Redesigning a nanobody against a phosphopantetheine-binding protein

The target is a phosphopantetheine-binding protein from Sphingobacterium sp. ML3W: MPDPDEGLLGTGTEYVGARNAVESLLVLIWEEVLGRSGIGIHDNFFDLGGNSLKAMELSLLVRKKIDAKIDLRKLFLHADIESLAAEIDHALWFGKADNVKTDDENKTYISV

The starting binder is a nanobody, numbered sequentially along its chain: EVQLVESGGGLVQAGGSLRLSCVASGIDLMSDFLAWYRQPPGNERDWVATIYDGKTNYADSVKGRFTVSRDNAKNTLYLQMNSLEPEDTATYYCWDLYHQIWGQGTLVTVSS

A model of the two together, with the target as the first chain:
Amino acid sequence: MPDPDEGLLGTGTEYVGARNAVESLLVLIWEEVLGRSGIGIHDNFFDLGGNSLKAMELSLLVRKKIDAKIDLRKLFLHADIESLAAEIDHALWFGKADNVKTDDENKTYISV
Amino acid sequence: EVQLVESGGGLVQAGGSLRLSCVASGIDLMSDFLAWYRQPPGNERDWVATIYDGKTNYADSVKGRFTVSRDNAKNTLYLQMNSLEPEDTATYYCWDLYHQIWGQGTLVTVSS
């Protein structure tokens, strides 16, 4: 049995499926990167076997497929699909790249 | 000009089937991220299905009944809807995430 029902009565994250196209895309990308199925929008990337190399692969796929720049630090900060999808929706609404540039580029932020 | 045009909607009895088409112009569907949404009368648009690089994902309410597919030679996205229920009554839209464009919609009415 590949997916015991522990989230309702035991430990672990309750499964919640994708609710919109961005969440659905992220589910599909994560399944590709992590080599598994049944990923819910509340699951943590690193709990599912993610690491920094796979996170970079994920970030590149998001940029290639959606044409959205996602700060890799924000990706690690938002390690679940629900949070990452919200960041991507916000980034697409305000533009395709970080909307703030300074003389010090390590201060680049995604505006909300 | 980038454009999505849906067709194939109509009136069908419960238990019936319909196949919707979404023809893209001005974009190449090989860019891979398209989705179906639907807007029931008096309600907001709900996500239905996504296709990314030949992979598909579905809202729980349509899983097992609806199938999304793509024909790159015809630059067309399809939604095969089987075992239709009155709750599937809606205007169906295709959506291109990358270009953030919607089609005009095609009305599906499922009578009991």

All structures and binding effects here are computed predictions, not laboratory measurements.

Q: The binder's Lys55, in the CDR2 loop, rests against target Leu28, which its neighbour Thr56 only grazes. Gain, loss or no change from lysine 55 to glutamate plus threonine 56 to leucine?

A: A large predicted loss, so the starting design remains the running best. The variant cannot be placed reliably on the target, leaving no contacts to explain the result. Glutamate might be repelled by the target's nearby Glu32, but neither substitution can be singled out.

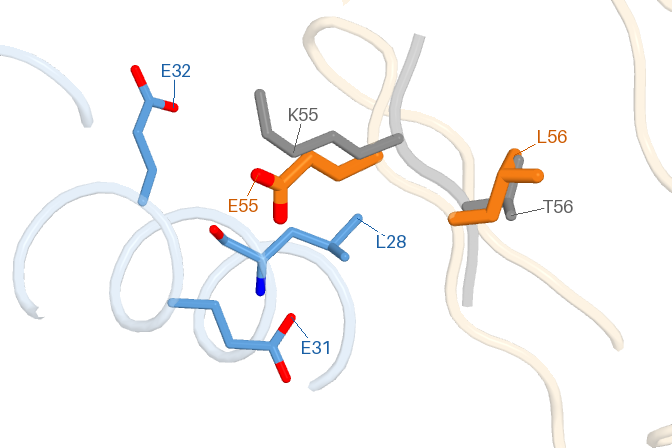
Lysine 55 to glutamate and threonine 56 to leucine, overlaid on the earlier pose, with old side chains gray, new ones orange, and target Leu28, Glu31 and Glu32 blue. In every panel, a dashed line is a polar contact in that particular model; the text follows the consensus of the predictions, so the two can differ.

Q: In CDR3, the binder's Leu97 touches target Val22 and Ile66. Would you expect leucine 97 to tyrosine to loosen the binder's hold?

A: No, the predicted hold tightens, and this variant becomes the running best. Tyr97 keeps those contacts, reaches target Leu92 and hydrogen bonds to the backbone of Ile66. The ring probably suits this hydrophobic patch while the hydroxyl anchors it.

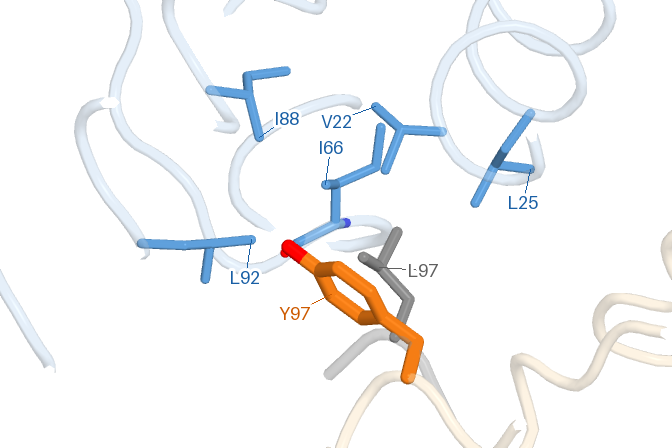
Leucine 97 to tyrosine, with target Val22, Ile66 and Leu92.

Q: The binder's Thr50, in CDR2, hydrogen bonds to target Ser24. Can I order threonine 50 to valine without worrying about losing binding?

A: No, binding is predicted to drop sharply. Val50 still touches Ser24 but cannot hydrogen bond to it. Valine is nearly the same shape as threonine, with a methyl in place of the hydroxyl, so the missing polar group is the likely cause.

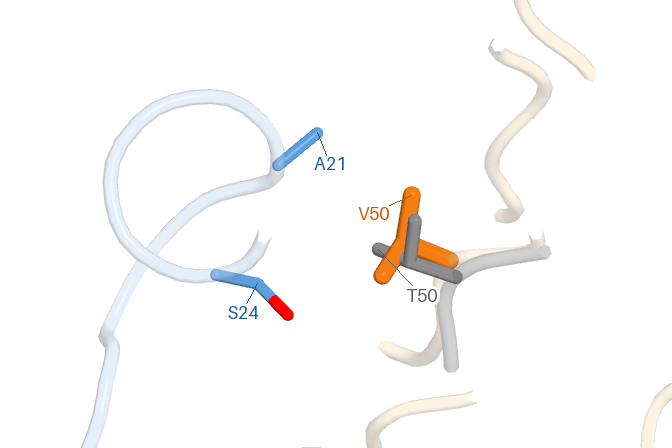
Threonine 50 to valine, with target Ala21 and Ser24.

Q: The binder's Tyr97 lies against target Val22, Ile66 and Leu92 and bonds to the Ile66 backbone. I'm worried tyrosine 97 to isoleucine might wreck binding. Should I be?

A: Yes, binding is predicted to worsen greatly. Ile97 still meets Ile66 and Leu92, but the hydrogen bond goes, the binder shifts, and its Tyr98 loses a bond to the backbone of target Lys65. Hydrophobic contact alone seems too little to hold this loop in place.

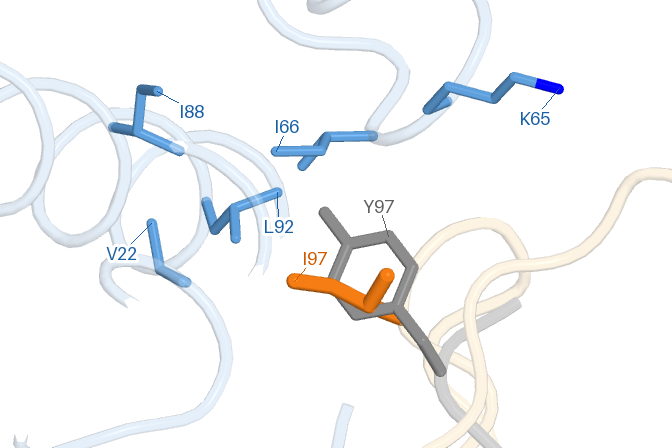
Tyrosine 97 to isoleucine, with target Val22, Lys65, Ile66 and Leu92.

Q: The binder's Phe33, in CDR1, touches target Ala21 and Leu25, while its Tyr52, in CDR2, touches target Leu25 and Lys65. Gain, loss or no change from phenylalanine 33 to proline plus tyrosine 52 to leucine?

A: A predicted gain, and both substitutions join Tyr97 in the running best. Pro33 touches only Leu25, while Leu52 nestles among target Leu25, Leu28, Ile29 and Lys65. Salt bridges form from binder Asp53 to target Lys65 and from binder Lys55 to target Glu32. Smaller side chains may let CDR2 settle against the target's helices, though the credit cannot be divided between them.

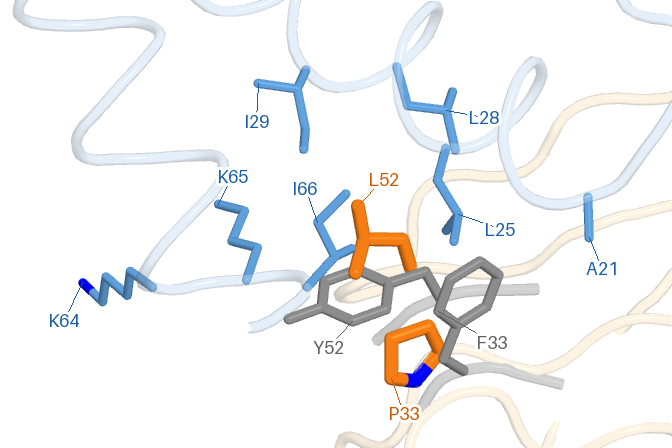
Phenylalanine 33 to proline and tyrosine 52 to leucine, with target Ala21, Leu25, Leu28, Ile29 and Lys65.

Q: The binder's Tyr97 now contacts target Leu25, Ile66 and Leu92, still bonded to the Ile66 backbone. Would you expect tyrosine 97 to leucine, a return to the original residue, to loosen the hold?

A: Yes, the modelled hold loosens. Leu97 touches target Ala21 and Leu25 instead, and neither it nor binder Tyr98 bonds to the target's backbone. Tyrosine's reach and hydroxyl apparently matter in this setting too.

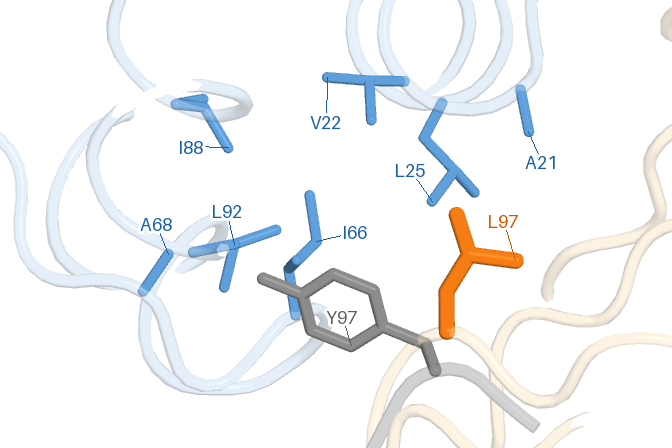
Tyrosine 97 to leucine, with target Ala21, Leu25, Ile66 and Leu92.

Q: The binder's Pro33 touches target Leu25, and its Asp53 pairs with target Lys65. Can I order proline 33 to phenylalanine plus aspartate 53 to glutamate without losing binding?

A: No, predicted binding falls steeply. Glu53 keeps the salt bridge and Phe33 adds contact with target Ala21 and Ile66, but binder Thr50 and Tyr97 lose target Leu25, and binder Leu52 loses target Ile29. The ring may crowd out its neighbours, although the longer glutamate could also contribute.

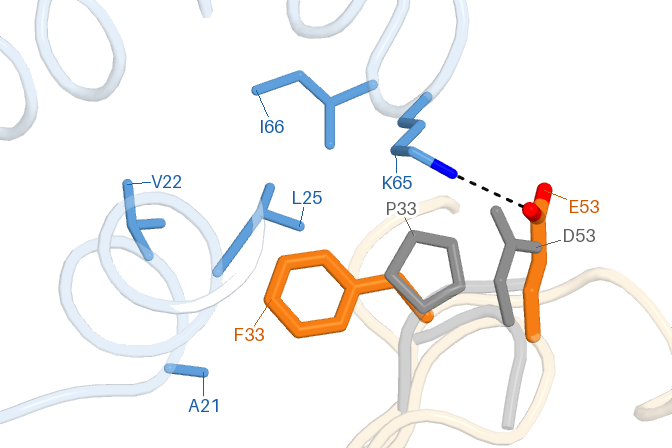
Proline 33 to phenylalanine and aspartate 53 to glutamate, with target Ala21, Leu25, Lys65 and Ile66.

Q: In CDR3, the binder's Tyr98 leans on target Lys65 and Ile66 and hydrogen bonds to the Lys65 backbone. Should I worry that tyrosine 98 to phenylalanine might hurt binding?

A: Yes, binding is predicted to worsen. Phe98 lies along the target from Lys64 to Asp67 but has no hydroxyl for the bond. Binder Tyr97 also switches its backbone partner from target Ile66 to Ala21, and binder Tyr37 loses its own bond to Ala21. The hydroxyl probably helps keep these neighbours aligned.

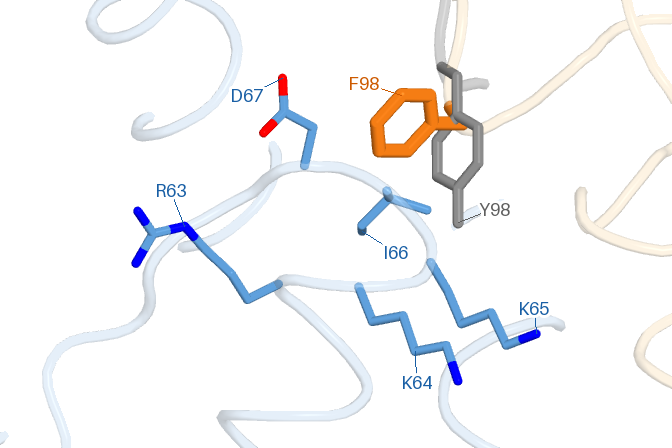
Tyrosine 98 to phenylalanine, with target Lys64, Lys65, Ile66 and Asp67.

Q: The binder's Lys55 touches target Leu28 and pairs with Glu32, while its Tyr97 sits against target Leu25, Ile66 and Leu92. Gain, loss or no change from lysine 55 to phenylalanine plus tyrosine 97 to phenylalanine?

A: A large predicted loss. Phe55 keeps Leu28 but has no charge for Glu32, and Phe97 touches target Ala21, Val22, Leu25 and Ile66 without a hydrogen bond. The binder shifts, bringing its Asp53 near the similarly charged Glu32. Losing polar anchors in both loops may explain the damage.

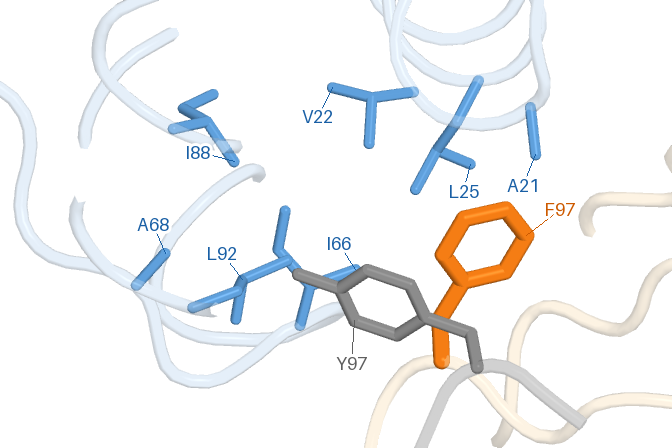
Tyrosine 97 to phenylalanine, with target Ala21, Val22, Leu25 and Ile66.

Q: The binder's Thr50 bonds to target Ser24 and now touches both Ser24 and Leu25. Would you expect threonine 50 to serine to loosen the hold?

A: No, the predicted hold is about the same, and the running best keeps threonine. Ser50 gives up the packing but preserves the hydrogen bond. Taken with the valine variant, this suggests that the hydroxyl matters much more than the methyl.

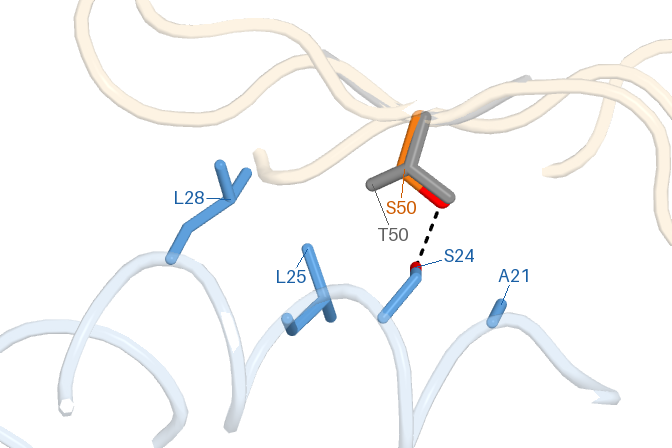
Threonine 50 to serine, with target Ser24 and Leu25.

Q: The binder's Leu52 sits among target Leu25, Leu28, Ile29 and Lys65, and its Tyr98 touches target Ile66 and bonds to the Lys65 backbone. Can I safely order leucine 52 to tyrosine plus tyrosine 98 to proline?

A: No, binding is expected to drop. Tyr52 keeps leucine's partners and adds a hydrogen bond to target Glu32, but the salt bridges from binder Asp53 and Lys55 disappear. Pro98 touches Lys65 without bonding to it. Either substitution, or both, could be responsible.

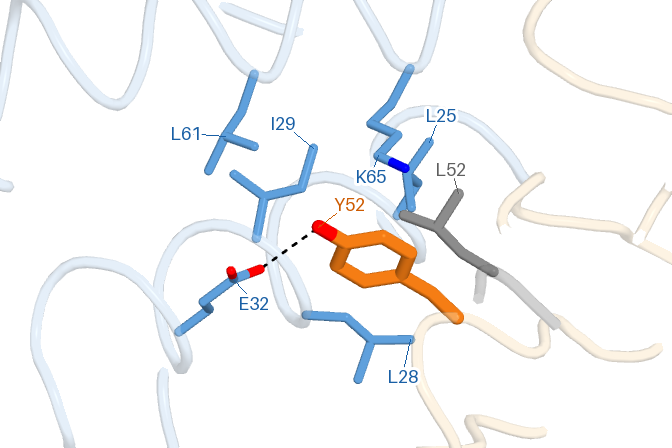
Leucine 52 to tyrosine, with target Leu25, Leu28, Ile29, Glu32 and Lys65.

Q: The binder's Pro33 touches only target Leu25. I'm worried proline 33 to tryptophan might wreck binding. Should I be?

A: Yes, predicted binding is far weaker. Trp33 spreads over target Ala21, Val22, Leu25 and Ile66, yet binder Thr50, Leu52 and Tyr97 lose the same contacts as in the variant that restored Phe33. Here the substitution comes alone, which strengthens the inference that a bulky ring displaces its neighbours.

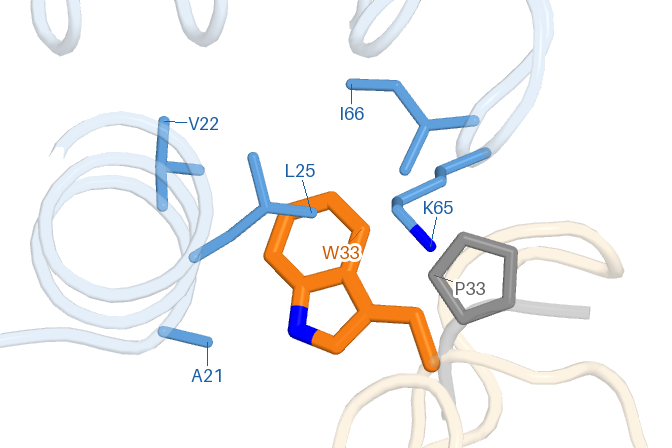
Proline 33 to tryptophan, with target Ala21, Val22, Leu25 and Ile66.

Q: The binder's Leu52 reaches target Leu25, Leu28, Ile29 and Lys65. Gain, loss or no change from leucine 52 to valine?

A: A large predicted loss. Val52 keeps the other partners but falls short of Ile29. Target Glu32 loses its salt bridge and ends up near binder Asp53, while binder Tyr97 loses its bond to target Ile66. Leucine's extra length probably helps seat the whole binder.

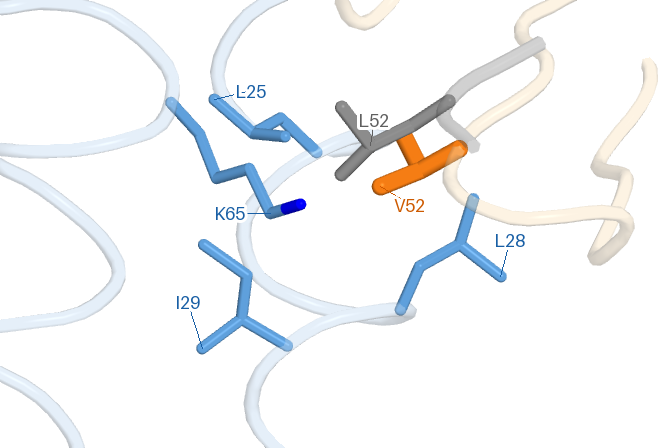
Leucine 52 to valine, with target Leu25, Leu28, Ile29 and Lys65.

Q: The binder's Tyr98 lies on target Lys65 and Ile66, bonded to the Lys65 backbone. Would you expect tyrosine 98 to tryptophan to loosen the hold?

A: Yes, it is predicted to loosen. Trp98 keeps the packing and adds target Asp67, but the hydrogen bond is gone. With no other contacts changing, that bond is the likeliest explanation.

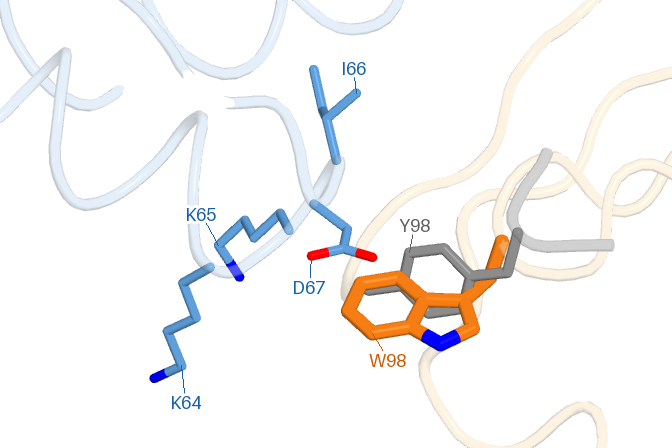
Tyrosine 98 to tryptophan, with target Lys65, Ile66 and Asp67.

Q: The binder's Tyr97 meets target Leu25, Ile66 and Leu92 and bonds to the Ile66 backbone. Can I order tyrosine 97 to phenylalanine on its own without losing binding?

A: No, predicted binding drops. Phe97 touches target Ala21, Val22, Leu25 and Ile66 but loses Leu92 and the hydrogen bond, and binder Tyr98 loses its backbone bond too. The ring seems to need its hydroxyl. The loss is smaller than when Phe55 came along, suggesting that substitution carries its own cost.

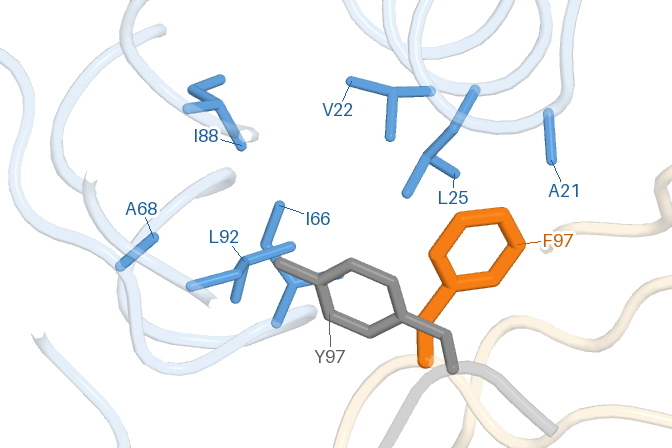
Tyrosine 97 to phenylalanine, with target Val22, Leu25, Ile66 and Leu92.

Q: The binder's Tyr98 rests on target Lys65 and Ile66 and bonds to the Lys65 backbone. Should I worry that tyrosine 98 to arginine might wreck binding?

A: No, predicted binding is about unchanged, and the running best keeps tyrosine. Arg98 loses the ring's packing but preserves the backbone bond and forms a salt bridge with target Asp67. That may offset the loss of the bridge from binder Lys55 to target Glu32. Hydrogen bonding appears to matter more here than an aromatic ring.

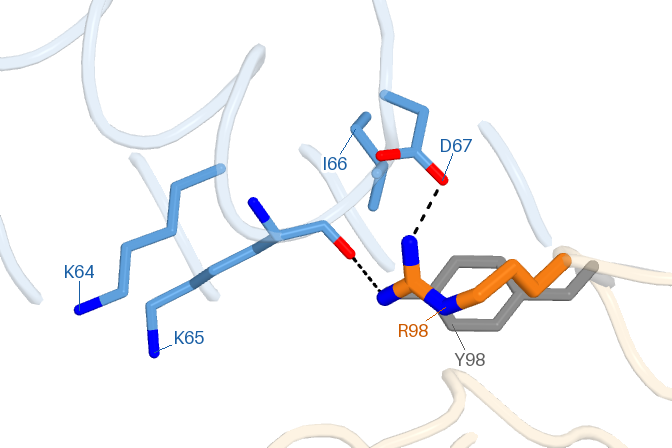
Tyrosine 98 to arginine, with target Lys65, Ile66 and Asp67.

Q: The binder's Thr56, in CDR2, only brushes target Leu28. Gain, loss or no change from threonine 56 to valine?

A: Essentially no predicted change, so threonine stays. Val56 is just as peripheral, which probably explains why a swap so costly at position 50 is tolerated here. The bridge from binder Lys55 to target Glu32 again disappears without evident harm.

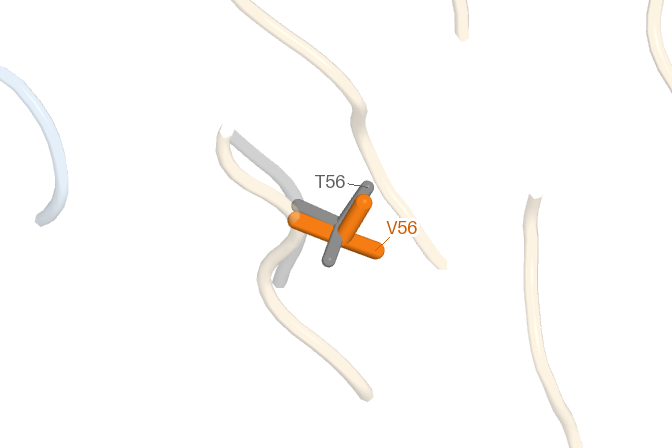
Threonine 56 to valine, with no target residue close enough to be drawn.

Q: The binder's Thr50 touches target Ser24 and Leu25, and its Tyr97 touches target Leu25, Ile66 and Leu92. Would you expect threonine 50 to serine plus tyrosine 97 to leucine to loosen the hold?

A: Yes, the computed hold loosens. Ser50 keeps its bond to Ser24, while Leu97 contacts target Val22, Leu25 and Ile66 with no backbone bond. Given how each substitution fares alone, leucine is the likely cause.

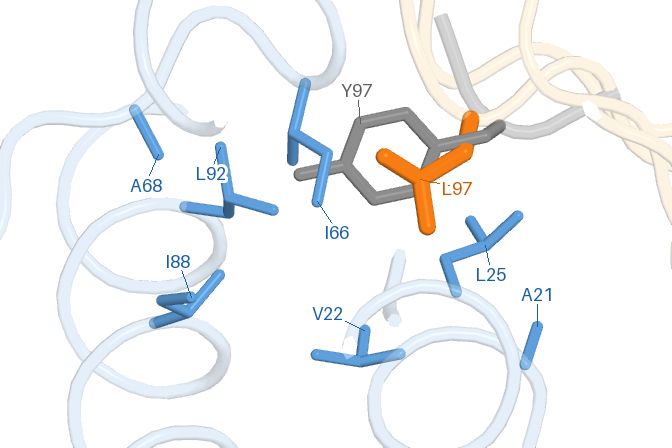
Tyrosine 97 to leucine, with target Val22, Leu25, Ile66 and Leu92.

The best design overall carries phenylalanine 33 to proline, tyrosine 52 to leucine and leucine 97 to tyrosine. Its interface is modelled with confidence, and it is predicted to bind far better than the start.

Its sequence is: EVQLVESGGGLVQAGGSLRLSCVASGIDLMSDPLAWYRQPPGNERDWVATILDGKTNYADSVKGRFTVSRDNAKNTLYLQMNSLEPEDTATYYCWDYYHQIWGQGTLVTVSS

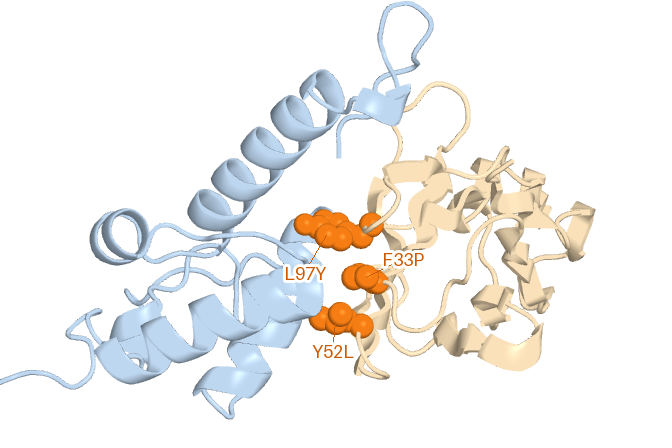
The whole final complex, with the target pale blue, the binder pale orange and the side chains that differ from the start as orange spheres.

The predictions favor a binder that covers the target's hydrophobic helical surface around Leu25, Ile29 and Ile66 and pins itself there with hydrogen bonds. On the binder, that means tyrosine at 97 for the backbone of target Ile66, tyrosine or arginine at 98 for the backbone of target Lys65, and threonine or serine at 50 for target Ser24. A compact proline at binder position 33 and a leucine at 52, long enough to reach target Ile29, complete the fit.

The binder's Tyr37, Trp47, Asn57 and Trp95 also contact the target around Ala21 and Ser24, though no variant tests them. Binder Asp53 and Lys55 face opposite charges and are sensible to keep, but they are never changed alone, and the Lys55 salt bridge seems dispensable. Binder position 56 tolerates valine.

The predictions argue against bulky rings at binder position 33, valine at 50 or 52, and side chains at 97 or 98 that give up the backbone hydrogen bonds, even when they touch more of the target.